Designing an antibody Fv against a Variovorax DUF2188 protein

The target is a DUF2188 domain-containing protein from Variovorax.

Target sequence: MDELVEFPHGGWSFLCSAEQLPSGEFQAVVRYRAPPGDDIRTLKIDPHAGGSRAEALERAKAMAMEWAKKRSQ

Starting Fv, numbered sequentially along each chain: VH: QVQLQQWGAGLLKPSETLSLTCAVYGGSVSDEIWSWIRQPPGKGLEWIGEINLMGFKSYNPSLKSRVTMSVDTSKNQFSLKVSSVTAADTAVYFCARVNVETHTMDVWGKGTTVTVSS VL: QSVLTQPPSASGTPGQRVSISCSGSSSNIGIKNVWWYQQLPGTAPKLLIFNKNQRPSGVPDRFSGSKSGTSASLAISGLRSEDEADYYCAAYDLNTDTTVFGTGTKVTVL

In silico complex, binder last:
Amino acid sequence: MDELVEFPHGGWSFLCSAEQLPSGEFQAVVRYRAPPGDDIRTLKIDPHAGGSRAEALERAKAMAMEWAKKRSQ
Amino acid sequence: QVQLQQWGAGLLKPSETLSLTCAVYGGSVSDEIWSWIRQPPGKGLEWIGEINLMGFKSYNPSLKSRVTMSVDTSKNQFSLKVSSVTAADTAVYFCARVNVETHTMDVWGKGTTVTVSS
Amino acid sequence: QSVLTQPPSASGTPGQRVSISCSGSSSNIGIKNVWWYQQLPGTAPKLLIFNKNQRPSGVPDRFSGSKSGTSASLAISGLRSEDEADYYCAAYDLNTDTTVFGTGTKVTVL
Repeated sequence: MDELVEFPHGGWSFLCSAEQLPSGEFQAVVRYRAPPGDDIRTLKIDPHAGGSRAEALERAKAMAMEWAKKRSQ
Repeated sequence: QVQLQQWGAGLLKPSETLSLTCAVYGGSVSDEIWSWIRQPPGKGLEWIGEINLMGFKSYNPSLKSRVTMSVDTSKNQFSLKVSSVTAADTAVYFCARVNVETHTMDVWGKGTTVTVSS
Repeated sequence: QSVLTQPPSASGTPGQRVSISCSGSSSNIGIKNVWWYQQLPGTAPKLLIFNKNQRPSGVPDRFSGSKSGTSASLAISGLRSEDEADYYCAAYDLNTDTTVFGTGTKVTVL
């Protein structure tokens, strides 16, 4: 499992990662932690893989923010 | 509080497609994670898959090639299809809510008995 | 495919303590919390224990859970006839992004 980057946003404890595909490109993945505890679950995997590790990580953060925004409305 | 009502055809012939629907009352299908679980007669629980509010789908690897789950937000429902059924797909099928904040399957439908004739 | 292993049965007399084991792996129980479900005959499963040892409202405190390494345990103290049911552990497997259930344990009250 690629390193999970803590990304607290909108009252959520997101865990974002850029996971390498066999092609060598990276796929954005968003997970989150349910309070309290360490129970982690996958929320979204970007179906449109591509780009660098840094680009995929930023994509994961953007997807996490989008989810938090939809939930708050 | 959330309640689930499920339905679908209970008797199928081999090779047909199983289609089940679960309606959500007292909440929005867009707010949580939704799952299907089945239980063959006299056997244990088998997780089929889940779908979440962002459209992420995860399926039991042993069933993945035959399973499709979907959400209909206009009807506040989610559904399961299992293609190419055989007698091994005979089971009680449950829909369930996976609570996003606790990660638990805390609300269950009453079950739908599906029989595939031999 | 991953599955959590439970003994097929356990039994006791009223008032006794019964324990049910649940054996998993490092990708599920080893890094995640465990849940327990009670299934009374002819009914849908009911959440009994979550987050390894927490009880939902309405579940008696004679039900308790624990977790160590890649294994978990459910204990029923003060066994009663209404506890006769099937019990399933469950966990999320982070390697496969799937939920895995235990094989199930039938508890009989003698």

Every structure and binding outcome here comes from computation, not measurement.

1. The first trial is VH M54->W + VL Y92->E. VH M54 rests against target L43, K44 and W67, while VL Y92 lies against target R41 and hydrogen-bonds to the T42 backbone. With this pair, predicted binding weakens, so the starting design remains the baseline. The variant has no reliable pose, leaving the cause unclear.

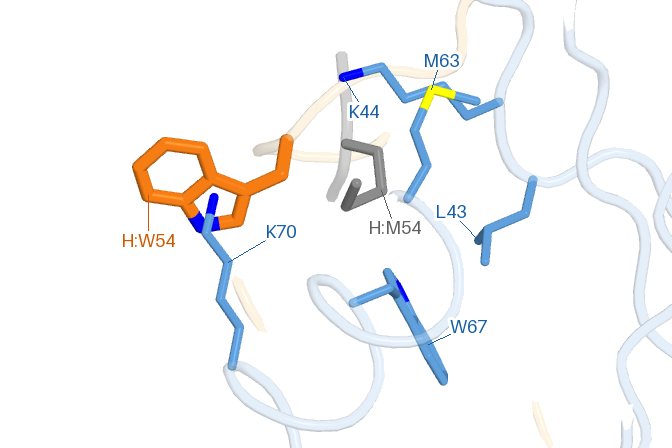
VH M54->W overlaid on the baseline pose, with the old side chain gray, the new one orange, and target residues including L43, K44 and W67 blue. Dashes in these pictures mark polar contacts in a single prediction; the text goes by what most predictions agree on, which may be fewer bonds.

2. Next comes VH E32->W + VH V100->L + VH E101->D + VL Y92->D. VH E32 grazes target R71, which forms a salt bridge with VH E101. VH V100 contacts target Y32 and W67, and VL Y92 meets target R41 and T42. The model says these mutations greatly weaken the interface, and they are dropped. No trustworthy pose emerges to show which is responsible.

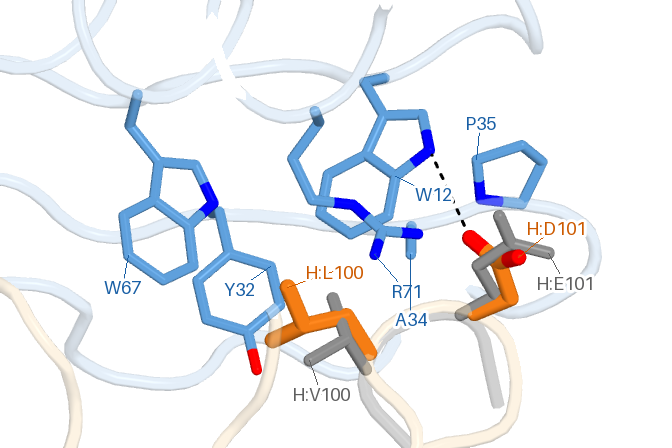
VH V100->L + VH E101->D near target Y32, W67 and R71.

3. VL K32->Q replaces a lysine lying against target D39 and I40. Following this mutation, the complex is predicted to be more stable, and it becomes the baseline. Glutamine keeps the contact with target D39 and adds a hydrogen bond to the I40 backbone. Despite the acidic neighborhood, a neutral amide seems to fit better than a positive charge.

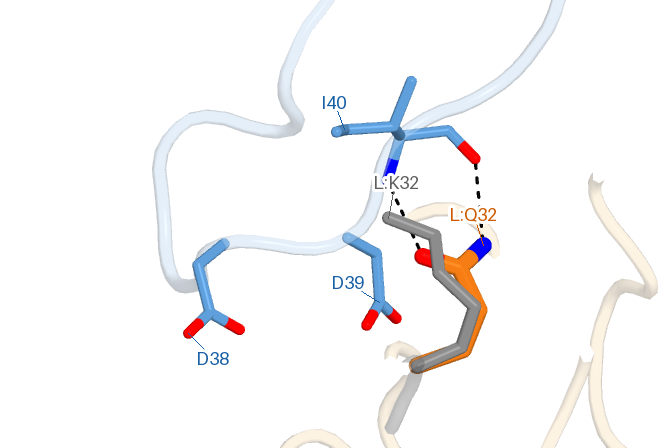
VL K32->Q beside target D38, D39 and I40.

4. VL L94->W enlarges a side chain that touches target I40. With tryptophan here, computed binding weakens sharply, so leucine stays. The ring still meets target I40 and also reaches L4 and R31, but VL D97 loses its close fit against target T42. The added bulk may disturb the neighboring loop residues.

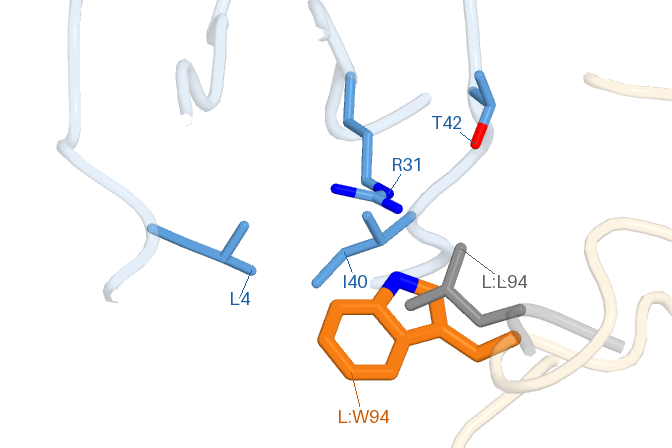
VL L94->W among target L4, R31, I40 and T42.

5. VL N33->P changes an asparagine that hydrogen-bonds to target D39 through both backbone and side chain. The model says proline weakens the interface substantially, and the baseline stands. Proline touches target D38 and D39 but makes neither bond. It has no backbone NH or polar side chain to offer, which probably explains the cost.

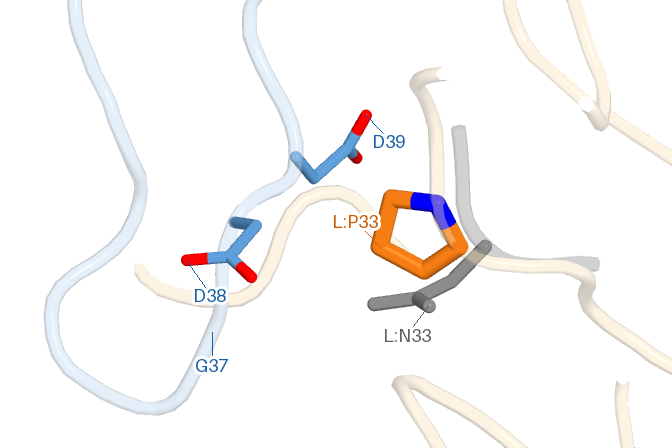
VL N33->P beside target G37, D38 and D39.

6. VL N33->S + VL D97->N alters the hydrogen-bond partners of target D39 and T42, respectively. Following these mutations, the modelled complex is more stable, and both join the baseline. Serine keeps both bonds to target D39, and asparagine keeps the bond to target T42. Removing a negative charge may help, but the contacts do not explain the gain or assign it to either mutation.

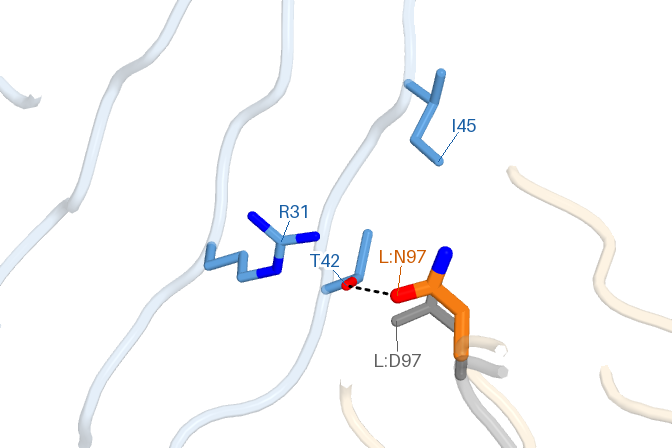
VL D97->N near target R31, T42 and I45.

7. This trial combines VH S30->Y + VH L53->V + VH F56->E + VL L94->Y. VH S30 has no lasting contact, VH L53 touches target W67, VH F56 covers target T42 through I45, and VL L94 meets target I40. With all four, predicted binding weakens, and none is kept. Valine retains target W67 and VL Y94 adds target R31, but glutamate reaches only target I45. Losing the broad phenylalanine ring is one plausible cause.

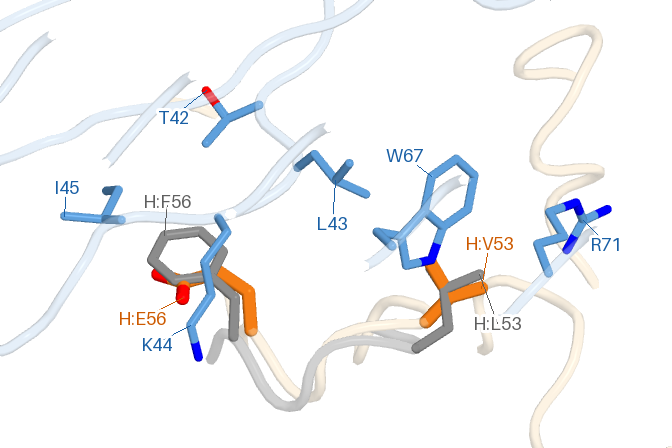
VH F56->E + VH L53->V near target T42 through I45 and W67.

8. In VL S33->D + VL Y92->K, the outgoing serine bonds to target D39, and the tyrosine contacts target R41 and T42. The model says the pair severely weakens the interface, so the baseline holds. Aspartate now sits near target D38 and lysine near target R41, and the original hydrogen bonds are gone. Like charges probably repel at both sites.

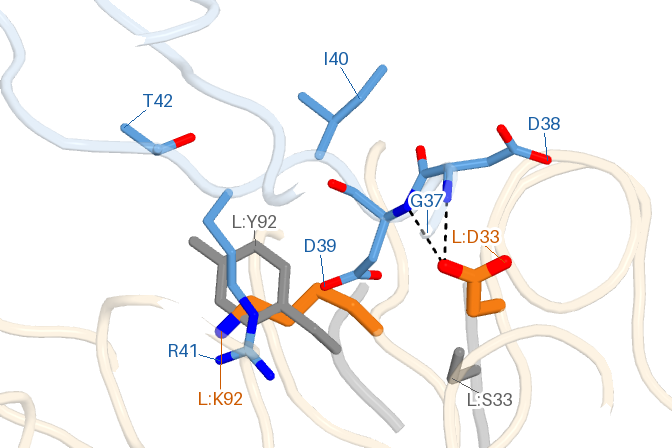
VL S33->D + VL Y92->K along target G37 through T42.

9. VL Y92->W + VL N97->R replaces two residues that hydrogen-bond to target T42. Following the pair, the predicted complex is much less stable, and both are discarded. Tryptophan still leans on target R41, while arginine forms a salt bridge with target E19 but approaches the positive R31. Neither bonds to target T42, a loss the new bridge apparently cannot offset.

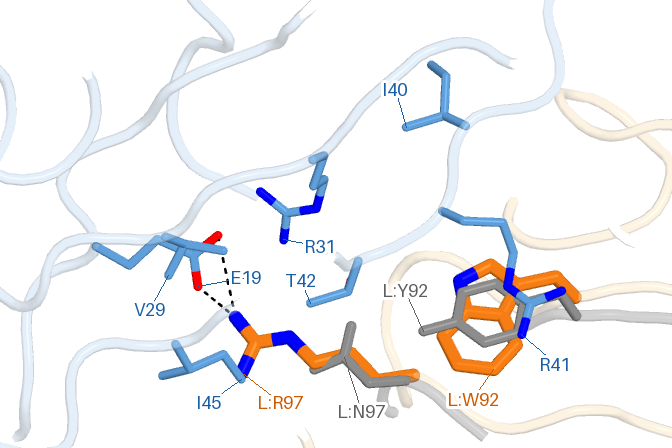
VL N97->R + VL Y92->W near target E19, R31, R41 and T42.

10. Next is VH E101->I + VL Q32->L. The glutamate pairs with target R71 and touches W12 and A34, while the glutamine bonds to the target I40 backbone. With these mutations, expected binding falls steeply, and the baseline is unchanged. Isoleucine only skims the target, and leucine touches target D39 and I40 without a hydrogen bond. Either missing polar interaction could account for the decline.

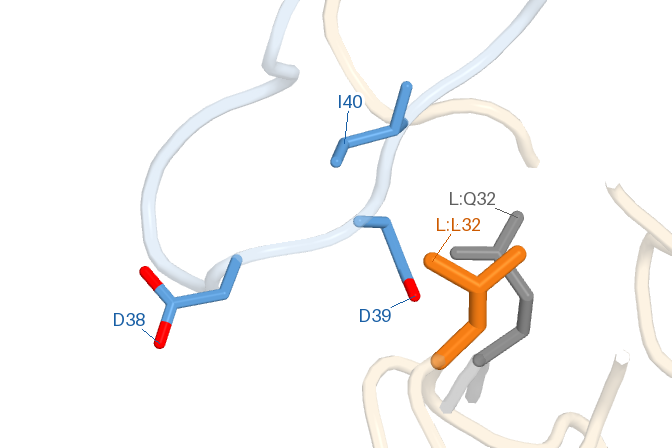
VL Q32->L beside target D38, D39 and I40.

11. VH E50->P + VH V98->D + VH V100->A + VH H103->Y centers on target R41, which pairs with VH E50 and brushes VH V98. VH V100 contacts target W12 and Y32, and VH H103 meets target Y32, D39 and R41. The model says this set weakens the interface, so it is set aside. The salt bridge moves to VH D98, alanine loses target W12, and tyrosine gains target A34. The relocated bridge or smaller alanine may cost more than tyrosine adds.

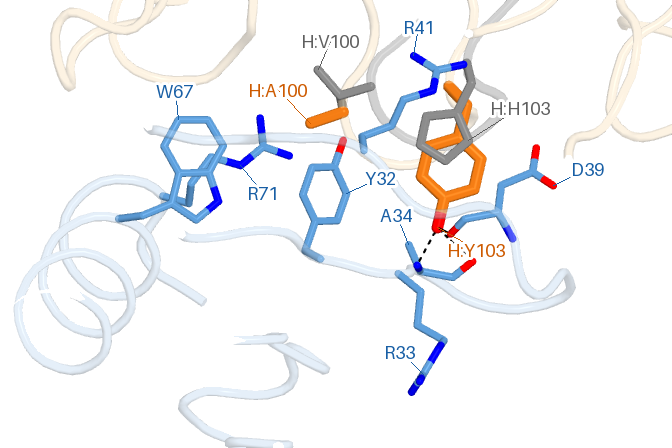
VH H103->Y + VH V100->A near target Y32, A34, D39 and R41.

12. VL Y92->F removes just the hydroxyl from the tyrosine contacting target R41 and T42. Following this mutation, the computed complex is less stable, and tyrosine stays. The ring still rests on target R41, but the bond to the T42 backbone disappears, as do two hydrogen bonds from VH V100 and VH H103. The hydroxyl likely helps seat the wider interface.

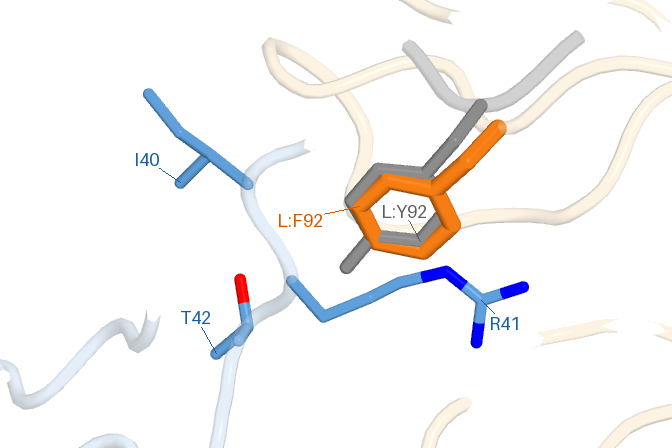
VL Y92->F beside target I40, R41 and T42.

13. This trial makes VH V100->I + VH H103->F + VL Q32->K + VL L94->I. The outgoing VH residues contact target W12, Y32, D39 and R41, and both VL residues meet target I40. With this combination, modelled binding weakens greatly, and nothing carries forward. VH I100 keeps valine's contacts, but phenylalanine lacks the side-chain bond to target R41. Lysine retains the bond to target I40 while losing D39, and VL I94 trades target I40 for R31. Several small losses may add up.

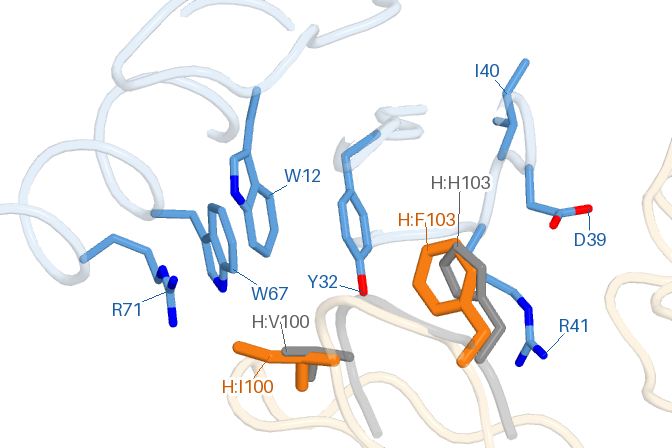
VH H103->F + VH V100->I near target W12, Y32, D39 and R41.

14. VL Q32->D changes the glutamine that touches target D39 and bonds to the I40 backbone. The model says aspartate makes the interface far weaker, so glutamine remains. The pose is too uncertain to read, though a shorter, negative side chain could be repelled by target D38 and D39.

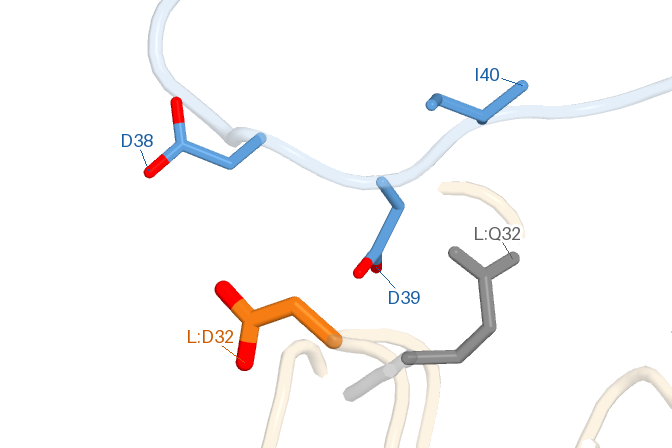
VL Q32->D overlaid on the baseline pose beside target D38, D39 and I40.

15. In VH N52->Y + VL L94->E, the outgoing asparagine bonds to the target L43 backbone and the leucine touches target I40. Following both mutations, the complex is predicted to be less stable, and the baseline stands. Tyrosine meets target T42 but loses the bond, and glutamate pairs with target R31. Two more salt bridges appear elsewhere, yet VH M54 and VH F56 lose contacts, suggesting that close fit matters more here than extra charge pairs.

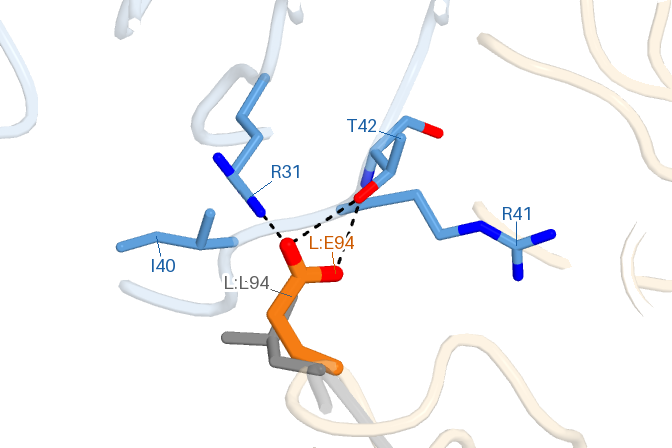
VL L94->E near target R31, I40, R41 and T42.

16. Next comes VH K57->T + VH H103->M + VH T104->P + VL N51->G. VH H103 sits against target Y32, D39 and R41, VL N51 grazes target G37, and the other two make no consistent contact. With these mutations, predicted binding improves, and all four enter the baseline. Methionine keeps the backbone bond to target R41 and adds A34 and I40, while VH N52 and VH V100 now touch target W67. Its flexible side chain may fill the site better, though the other mutations could contribute by reshaping the loops.

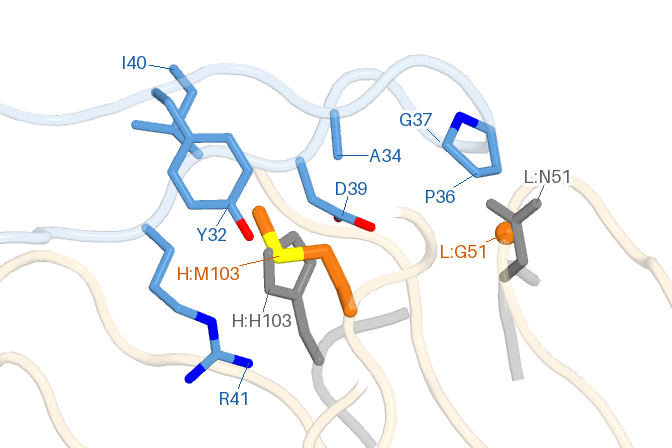
VH H103->M + VL N51->G near target Y32, A34, G37, I40 and R41.

17. This trial is VH F56->D + VH M103->D + VL S33->R + VL Y92->V. VH F56 covers target T42 through I45, and VH M103 nestles among target Y32, A34 and D39 through R41. VL S33 and VL Y92 bond to target D39 and T42, respectively. The model says the set greatly weakens the interface, and it is dropped. The aspartates pair with target K44 and R41 but touch fewer residues, and VH D103 approaches the negative target D39. Arginine lacks serine's side-chain bond to that residue, and valine hardly reaches the target. Lost packing probably outweighs the new salt bridges.

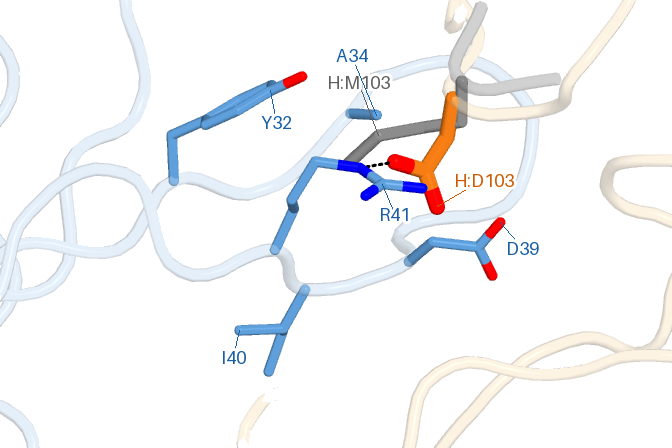
VH M103->D among target Y32, A34, D39, I40 and R41.

The best design is the baseline from trial 16, predicted to bind far better than the start. It carries VH K57->T + VH H103->M + VH T104->P + VL K32->Q + VL N33->S + VL N51->G + VL D97->N.

Final sequence: VH: QVQLQQWGAGLLKPSETLSLTCAVYGGSVSDEIWSWIRQPPGKGLEWIGEINLMGFTSYNPSLKSRVTMSVDTSKNQFSLKVSSVTAADTAVYFCARVNVETMPMDVWGKGTTVTVSS VL: QSVLTQPPSASGTPGQRVSISCSGSSSNIGIQSVWWYQQLPGTAPKLLIFGKNQRPSGVPDRFSGSKSGTSASLAISGLRSEDEADYYCAAYDLNTNTTVFGTGTKVTVL

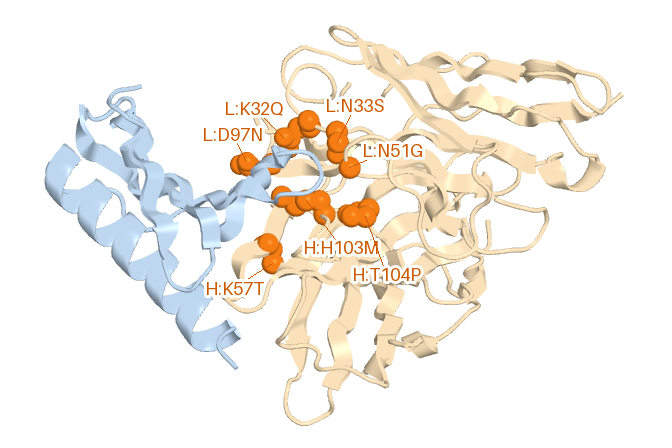
The whole final complex, with the target pale blue, the binder pale orange and side chains that differ from the start as orange spheres.

The predictions favor a binder that follows the target strand from D38 to I45 with well-placed hydrogen bonds. That means a neutral amide at VL 32 for the target I40 backbone, a small polar residue with a free backbone NH at VL 33 for target D39, and tyrosine at VL 92 for target R41 and T42. Single mutations support the importance of all three positions. VL N97 also bonds to target T42, and VL L94 supplies a modest hydrophobic contact with target I40.

On VH, where the evidence comes from combined mutations, the predictions favor flexible methionine at 103 and an aromatic ring at 56. VH L53, M54 and V100 gather around target W67, VH N52 bonds to the target L43 backbone, and VH E50 and E101 pair with target R41 and R71, respectively.

They disfavor aspartate at VL 32, proline at VL 33, tryptophan at VL 94 and loss of the VL Y92 hydroxyl. Placing like charges beside target D38, D39 or R41 also looks costly, as does giving up close packing or hydrogen bonds in exchange for a new salt bridge.